# A nanobody against a LytR/AlgR family response regulator

The target is a LytR/AlgR family response regulator transcription factor from Bifidobacterium, possibly a single domain of it.

Target sequence: MRIPLADIRYLDVRRNYVTVHADRDYTVKRPLGEFEAELGDGFCRVGRAMIVNLRRIRCVGRSSVQLTDGTTLPLPRGAYEPLNRAIIDQT

Starting nanobody, numbered sequentially along the chain: EVQLVESGGGQVETGGSLRLSCQASGSIDSIGMMAWFRQRPGKEREFVATIQEMDGGTTYGSSVKGRFTISRDNAKSTVYLQMNSLKPEDTAVYYCYAWLAGRRSWGQGTQVTVSS

Modelled complex:
Amino acid sequence: MRIPLADIRYLDVRRNYVTVHADRDYTVKRPLGEFEAELGDGFCRVGRAMIVNLRRIRCVGRSSVQLTDGTTLPLPRGAYEPLNRAIIDQT
Amino acid sequence: EVQLVESGGGQVETGGSLRLSCQASGSIDSIGMMAWFRQRPGKEREFVATIQEMDGGTTYGSSVKGRFTISRDNAKSTVYLQMNSLKPEDTAVYYCYAWLAGRRSWGQGTQVTVSS
């Protein structure tokens, strides 16, 4: 992958197709777990289907997260506490 | 750019209470989360409490849960930490913290000393 990590806002998956949401969308046929391993500590897995760039988070609610560009992503049940912990740990 | 100024620190006896305040100024519209951290003598800085801008949700460190309460003024520029049932191990410099779209801002800290 040749996209600068800072340009990546979040990733999501449908089946085995991961979309990397950066300056534009890039879709590849790879498991989300492989991206999770490659992206490292600046990114946080959110549920089964999403990875979010922690530096792109503006704020977190119990059912959603808002990114710095205004995008609002739903948080699956159980994702609030781990995501807050990831932000705190990046501090 | 955001500036954070803590106040309310001081000396108190075991079992006492203190209320810390943190006033934010500058580009405060970008703040998504406010928090308190503390640094006890000889220890690393540790998490105390958070409050989220989006829904007012709070989270506490295990050592302060039930004794400390984080809250926000409706004017939205001030966050408080009510500290009850204070113990000597709560002695620390308390820091206000703001999360701003991936950027962090820290206050200069306020000393809390709990005597036996």

All structures and changes in binding described here come from computation, not experiment.

## CDR1 beside the target's Arg58

The nanobody's Ser30 and Ile31 only graze the target's Arg58, so what happens with Ser30Tyr and Ile31Thr? The modelled interaction gets weaker, and the starting nanobody remains the working design. With no reliable placement of the variant, the contacts cannot explain why.

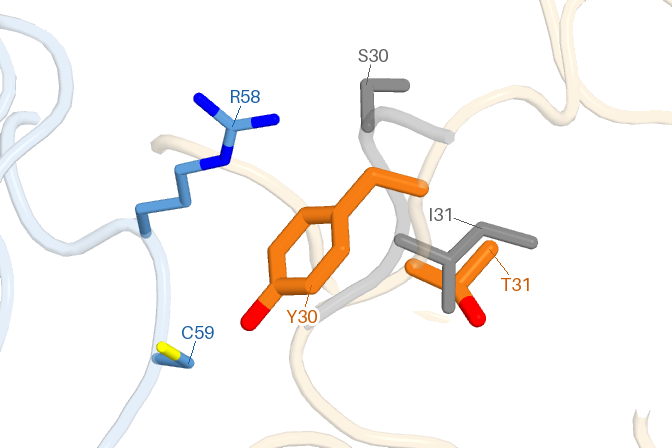
Ser30Tyr and Ile31Thr beside Arg58 and Cys59, with old side chains gray, new ones orange and target residues blue. Here and below, any dashes link polar atoms that lie close in one sampled model; a bond that most other predictions lack is treated as absent in the text.

What about Gly32His with Thr59Ile, where the glycine brushes the target's Arg58 and Cys59 and the CDR2 threonine brushes its Glu81 and Asn84? Predicted affinity decreases, and both swaps are dropped. The pose is uncertain, though added bulk at 32 or the lost hydroxyl at 59 could be responsible.

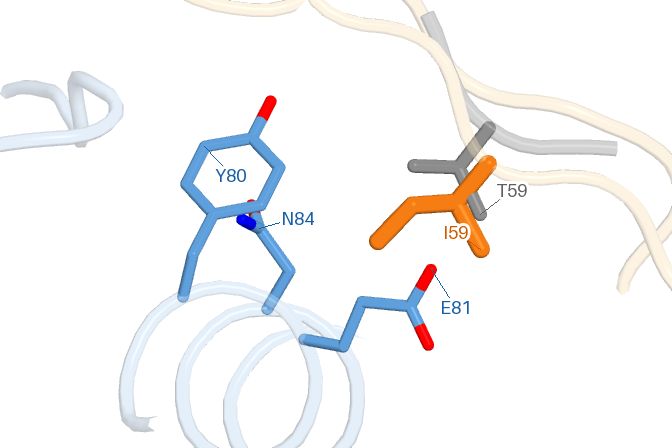
Thr59Ile near the target's Tyr80, Glu81 and Asn84.

How does Gly32Leu fare alongside Gly102Asp, which replaces a CDR3 glycine in faint contact with the target's Arg55 and Ile57? This design is predicted to bind far more weakly and is set aside. No dependable pose emerges. Either glycine may provide clearance or backbone freedom that a larger residue cannot.

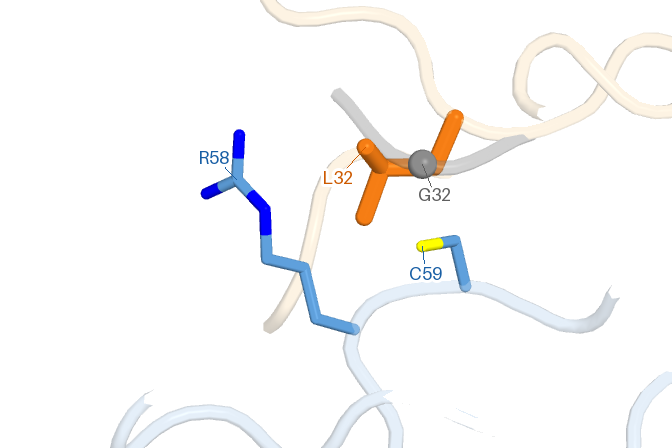
Gly32Leu next to the target's Arg58 and Cys59.

## CDR3 and CDR2 across the target's strands and helix

The nanobody's Arg104 hydrogen-bonds to the backbone of the target's Gln90 and rests on Thr91, but sits near the similarly charged Arg55. What do Arg104Lys and Gly102Ala do? Predicted affinity is essentially unchanged, so the working design stands. Lysine keeps the Gln90 and Thr91 contacts without the close approach to Arg55, which Ala102 just grazes. The nanobody's Thr59 also gains a hydrogen bond to the target's Asn84, yet these changes bring no clear net benefit.

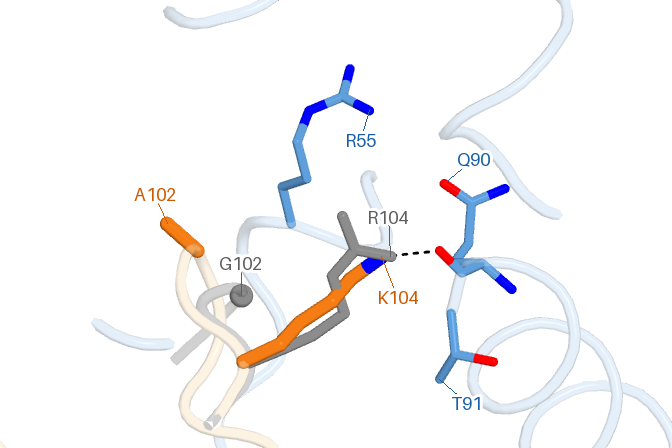
Arg104Lys and Gly102Ala with the target's Arg55, Gln90 and Thr91.

In CDR2, Asp55 lies against the target's Gly61 and hydrogen-bonds to the backbone of Arg62. What follows from Asp55Ile, with Ile31Val at the light CDR1 contact to Arg58? The pair is predicted to destabilize the complex greatly and is not kept. The variant cannot be placed reliably, but an isoleucine side chain cannot form aspartate's hydrogen bond, which may contribute.

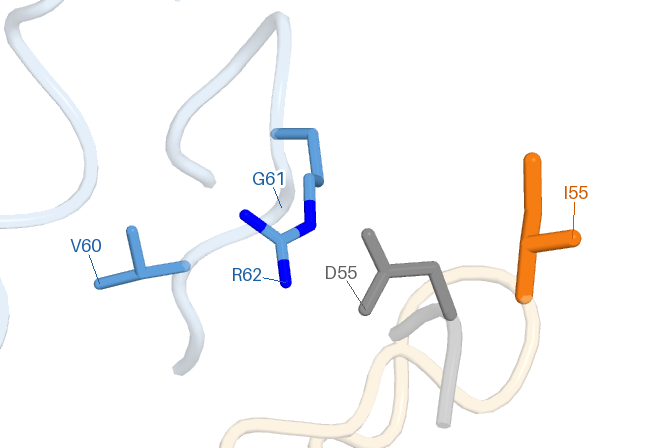
Asp55Ile beside the target's Val60, Gly61 and Arg62.

Gln52 in CDR2 touches the target's Val60 and hydrogen-bonds to both its backbone and Asn84. What if Gln52His is combined with Arg104Pro, replacing the arginine near the target's Arg55? The modelled interaction gets much stronger, and this becomes the working design.

His52 keeps both hydrogen bonds while its ring also meets the target's Cys59 and Tyr80. Pro104 has no steady contact, but the like-charge pairing is gone. The nanobody's Ile31 gains a backbone hydrogen bond to Arg58 and its Met33 reaches Ile87 and Ile88, while Thr50 loosens from Ile88 and Asp55 loses its bond to the Arg62 backbone. A ring that both packs and hydrogen-bonds plausibly helps, though the credit cannot be divided between the swaps.

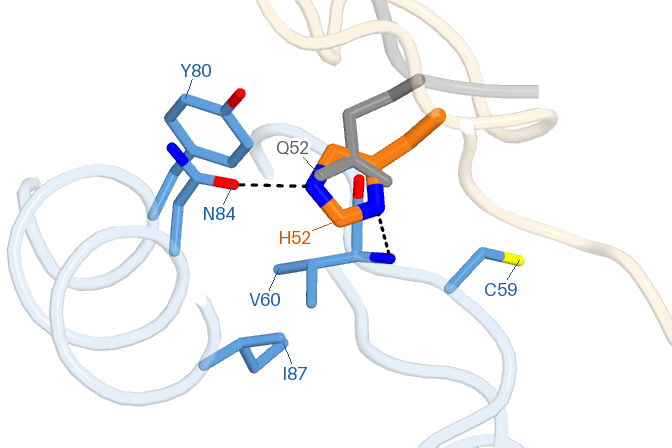
Gln52His among the target's Cys59, Val60, Tyr80, Asn84 and Ile87.

The backbone of the nanobody's Thr58 hydrogen-bonds to the target's Tyr80, and its Tyr97 touches and hydrogen-bonds to Thr91. Where do Thr58Tyr and Tyr97Thr lead? Predicted affinity increases, and both are carried forward. Tyr58 bonds through its backbone to Arg62 as well as Tyr80. Thr97 makes no lasting contact, but the nanobody's Trp99 and Pro104 settle onto Thr91. This rearrangement may outweigh the packing lost from Met33 to the target's Ile88, and from His52 and Glu53 to its Cys59.

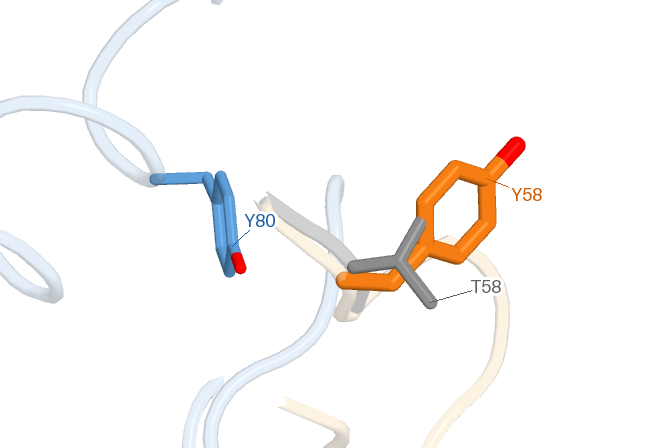
Thr58Tyr beside the target's Tyr80.

## Small residues in CDR1 and CDR2

Ser30 and Gly32 still only skim the target's Arg58, with Gly32 also near Cys59. How does the working design respond to Ser30Gly and Gly32Leu? It is predicted to bind much more weakly, so neither stays. There is no trustworthy pose, but leucine at 32 has now accompanied a large setback with different partner swaps, suggesting that this position dislikes bulk.

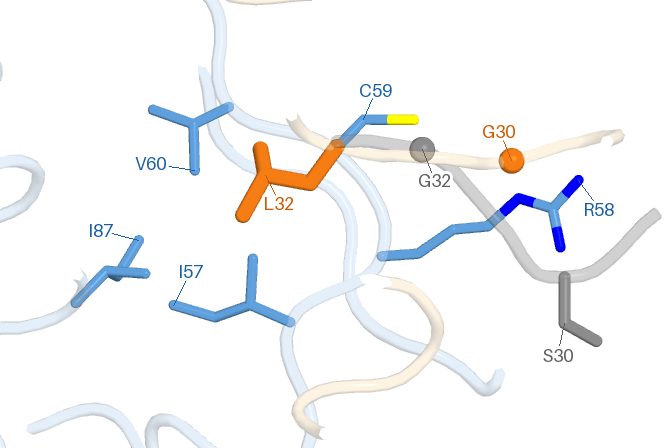
Gly32Leu and Ser30Gly near the target's Ile57, Arg58, Cys59, Val60 and Ile87.

The backbone of the nanobody's Gly56 hydrogen-bonds to the target's Arg62. What comes of Gly56Arg together with Gly32Phe beside the Arg58 strand? Predicted affinity decreases sharply, and the working design is unchanged. The pose is unresolved, so crowding at 32 and a new positive charge near Arg62 remain only possible causes.

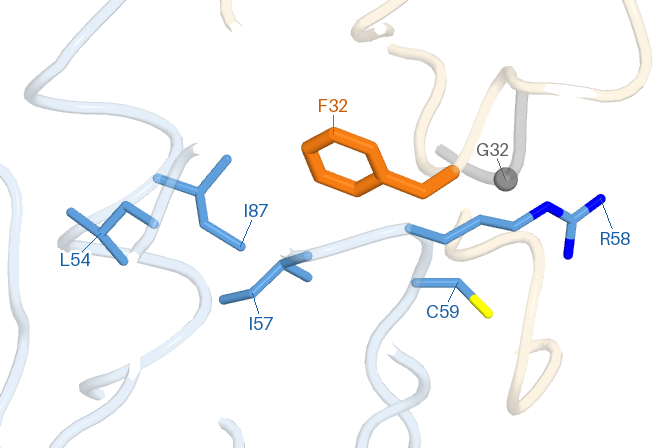
Gly32Phe laid onto the earlier design's pose, with the target's Leu54, Ile57, Arg58, Cys59 and Ile87.

And what of Gly57Phe with Thr59Pro, where the glycine brushes the target's Val60, Gly61 and Tyr80 and the threonine hydrogen-bonds to Tyr80 and Asn84? The modelled interaction gets far weaker, and the pair is discarded. The variant has no well-defined placement. Proline lacks both a hydroxyl and a backbone NH, and phenylalanine may not fit where glycine did.

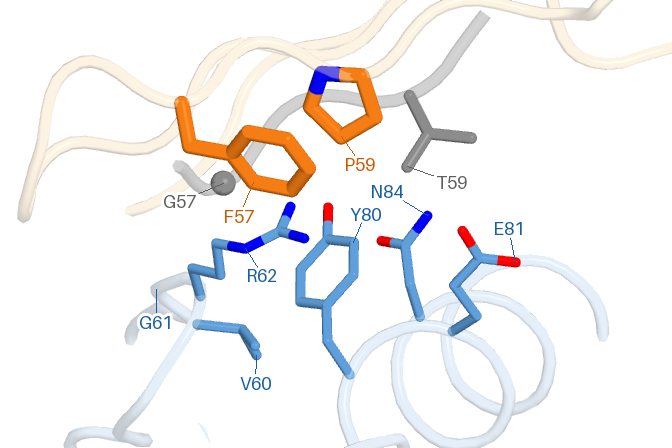
Thr59Pro and Gly57Phe near the target's Val60, Gly61, Arg62, Tyr80, Glu81 and Asn84.

Thr50 in CDR2 now makes only glancing contact with the target's Tyr80, Asn84 and Ile88, as Ser30 does with Arg58. What do Ser30Ala and Thr50Ile bring? They are predicted to stabilize the complex, and both join the working design. Ala30 adds a backbone hydrogen bond to Arg58, while Ile50 touches Asn84 and Ile88 only lightly. Alanine may favor a suitable loop shape, and isoleucine may suit the nonpolar Ile88, but neither is tested alone.

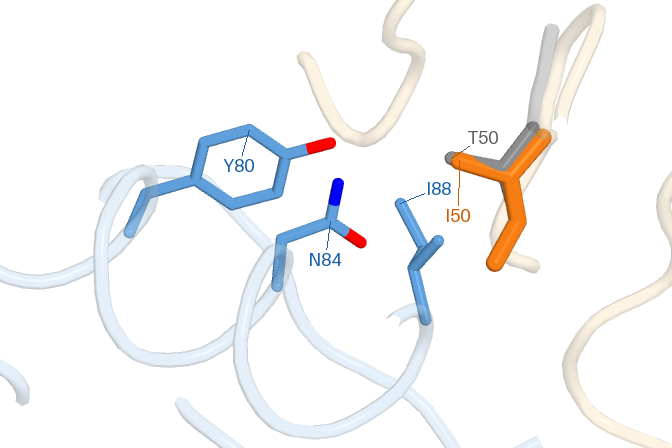
Thr50Ile facing the target's Tyr80, Asn84 and Ile88.

## Around the target's Val60 and Ile87

The nanobody's Met33 nestles against the target's Ile57 and Ile87, while His52 contacts Val60 and Tyr80 and hydrogen-bonds to the Val60 backbone and Asn84. What is the effect of Met33Phe with His52Ile? Predicted affinity falls steeply, and the swaps are rejected. No credible pose is available, but isoleucine cannot supply histidine's side-chain hydrogen bonds, and phenylalanine is less adaptable than methionine.

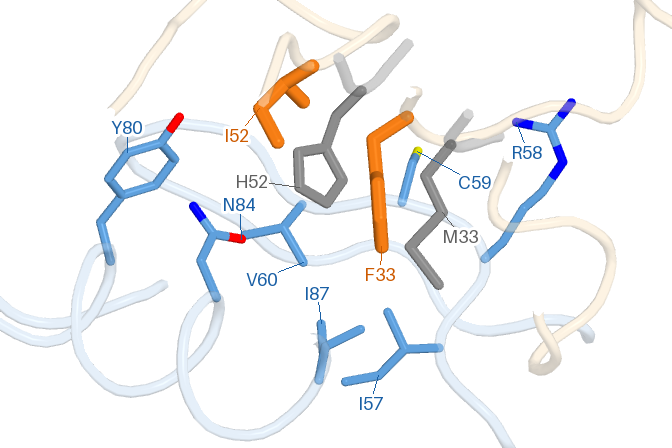
His52Ile and Met33Phe among the target's Ile57, Arg58, Cys59, Val60, Tyr80, Asn84 and Ile87.

How about His52Asp at that same site, with Gly56Asn at the glycine whose backbone bonds to the target's Arg62? This design is predicted to bind far more weakly and is not retained. Asp52 touches Cys59 and Val60 but loses Tyr80 and both hydrogen bonds, and Asn56 makes no steady contact. The nanobody's Met33 shifts from Ile57 to Cys59 and Val60, and its Asp55 bonds differently to Arg62. Polarity alone seems insufficient at 52, where reach and geometry probably matter too.

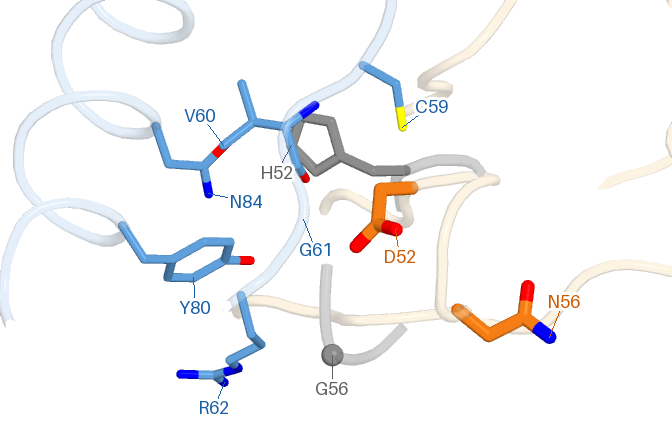
His52Asp and Gly56Asn with the target's Cys59, Val60, Gly61, Arg62, Tyr80 and Asn84.

What happens with rings at both Met33, beside the target's Ile57 and Ile87, and His52, between Val60 and Asn84, through Met33Tyr and His52Phe? The modelled interaction gets much weaker, leaving the working design in place. Phe52 touches Val60 and Asn84 without hydrogen-bonding. Tyr33 keeps Ile87 and bonds to Thr91, and the nanobody's Asp55 and Trp99 gain hydrogen bonds. However, the target's Arg58 loses its bonds from Ala30 and Ile31 and its salt bridge with Glu53. The new contacts apparently cannot replace those anchors.

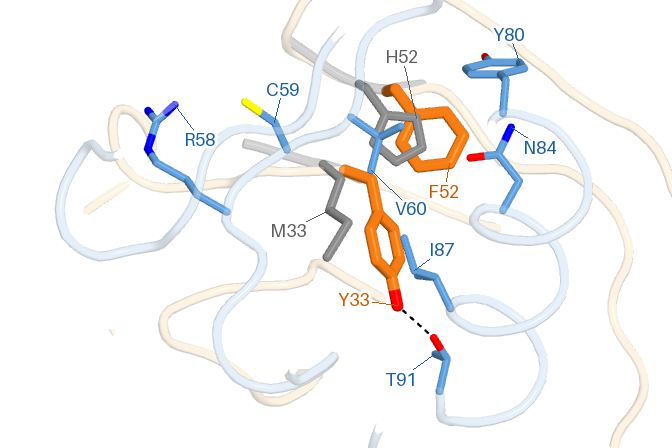
His52Phe and Met33Tyr among the target's Arg58, Cys59, Val60, Tyr80, Asn84, Ile87 and Thr91.

Gly32 lightly meets the target's Arg58 and Cys59, and Ile50 its Asn84 and Ile88. What do Gly32Phe and Ile50Asn produce? They are predicted to destabilize the complex severely and are left behind. Phe32 contacts the target from Ile57 through Val60, plus Ile87, and Asn50 hydrogen-bonds to Asn84. Yet the nanobody's Ala30 and Ile31 lose their bonds to Arg58, and Met33 leaves Ile57. The ring may wedge CDR1 out of position, so more contact need not mean a better fit.

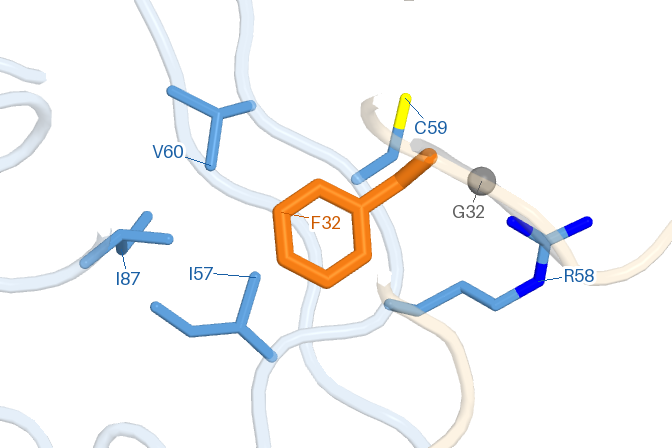
Gly32Phe against the target's Ile57, Arg58, Cys59, Val60 and Ile87.

The nanobody's Glu53 forms a salt bridge with the target's Arg58, and its Tyr58 bonds through the backbone to Arg62 and Tyr80. What changes with Glu53Asp and Tyr58Asp? Predicted affinity holds about level, and the working design stays. Asp53 preserves the salt bridge and touches Cys59. Asp58 keeps the Arg62 bond but loses Tyr80, and Asp55 loses its backbone bond to Arg62. The charge at 53 may matter more than its length.

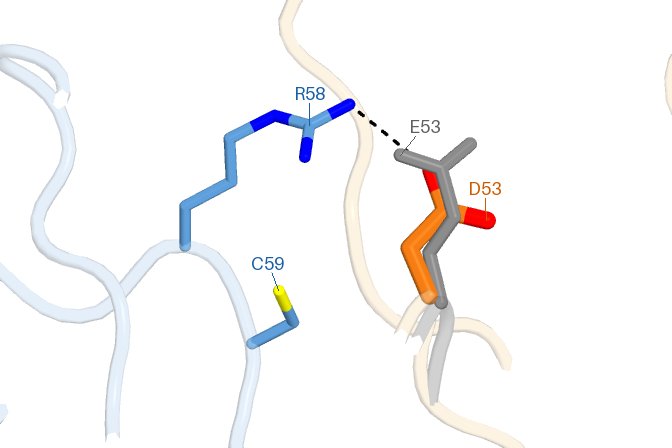
Glu53Asp beside the target's Arg58 and Cys59.

## The whole interface

The best design carries Ser30Ala, Thr50Ile, Gln52His, Thr58Tyr, Tyr97Thr and Arg104Pro. It has a confidently modelled interface and is predicted to bind far more tightly than the starting nanobody.

Final sequence: EVQLVESGGGQVETGGSLRLSCQASGSIDAIGMMAWFRQRPGKEREFVAIIHEMDGGYTYGSSVKGRFTISRDNAKSTVYLQMNSLKPEDTAVYYCTAWLAGRPSWGQGTQVTVSS

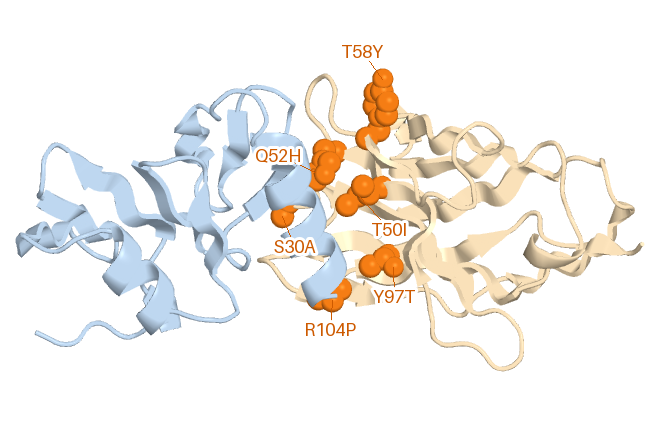
The final complex, with the target pale blue, the nanobody pale orange and the side chains that differ from the start as orange spheres.

The predictions favor holding the target's Arg58 with the backbone of nanobody residues 29 to 31 and an acidic side chain at 53. They favor histidine at 52, which packs while hydrogen-bonding to the target's Val60 backbone and Asn84. Further along CDR2, Met54 covers the target's strand and loop around Val60, the backbone at 55, 56 and 58 engages Arg62, and Thr59 bonds to Tyr80 and Asn84. The target's Ile87, Ile88 and Thr91 suit the largely nonpolar surface of Met33, Phe37, Phe47, Trp99, Pro104 and Trp106.

Although every swap is tested in a pair, the predictions argue against bulk at the nanobody's Gly32, replacing Gly56, Gly57 or Thr59, aromatic rings at 33, and side chains at 52 that give up its two hydrogen bonds.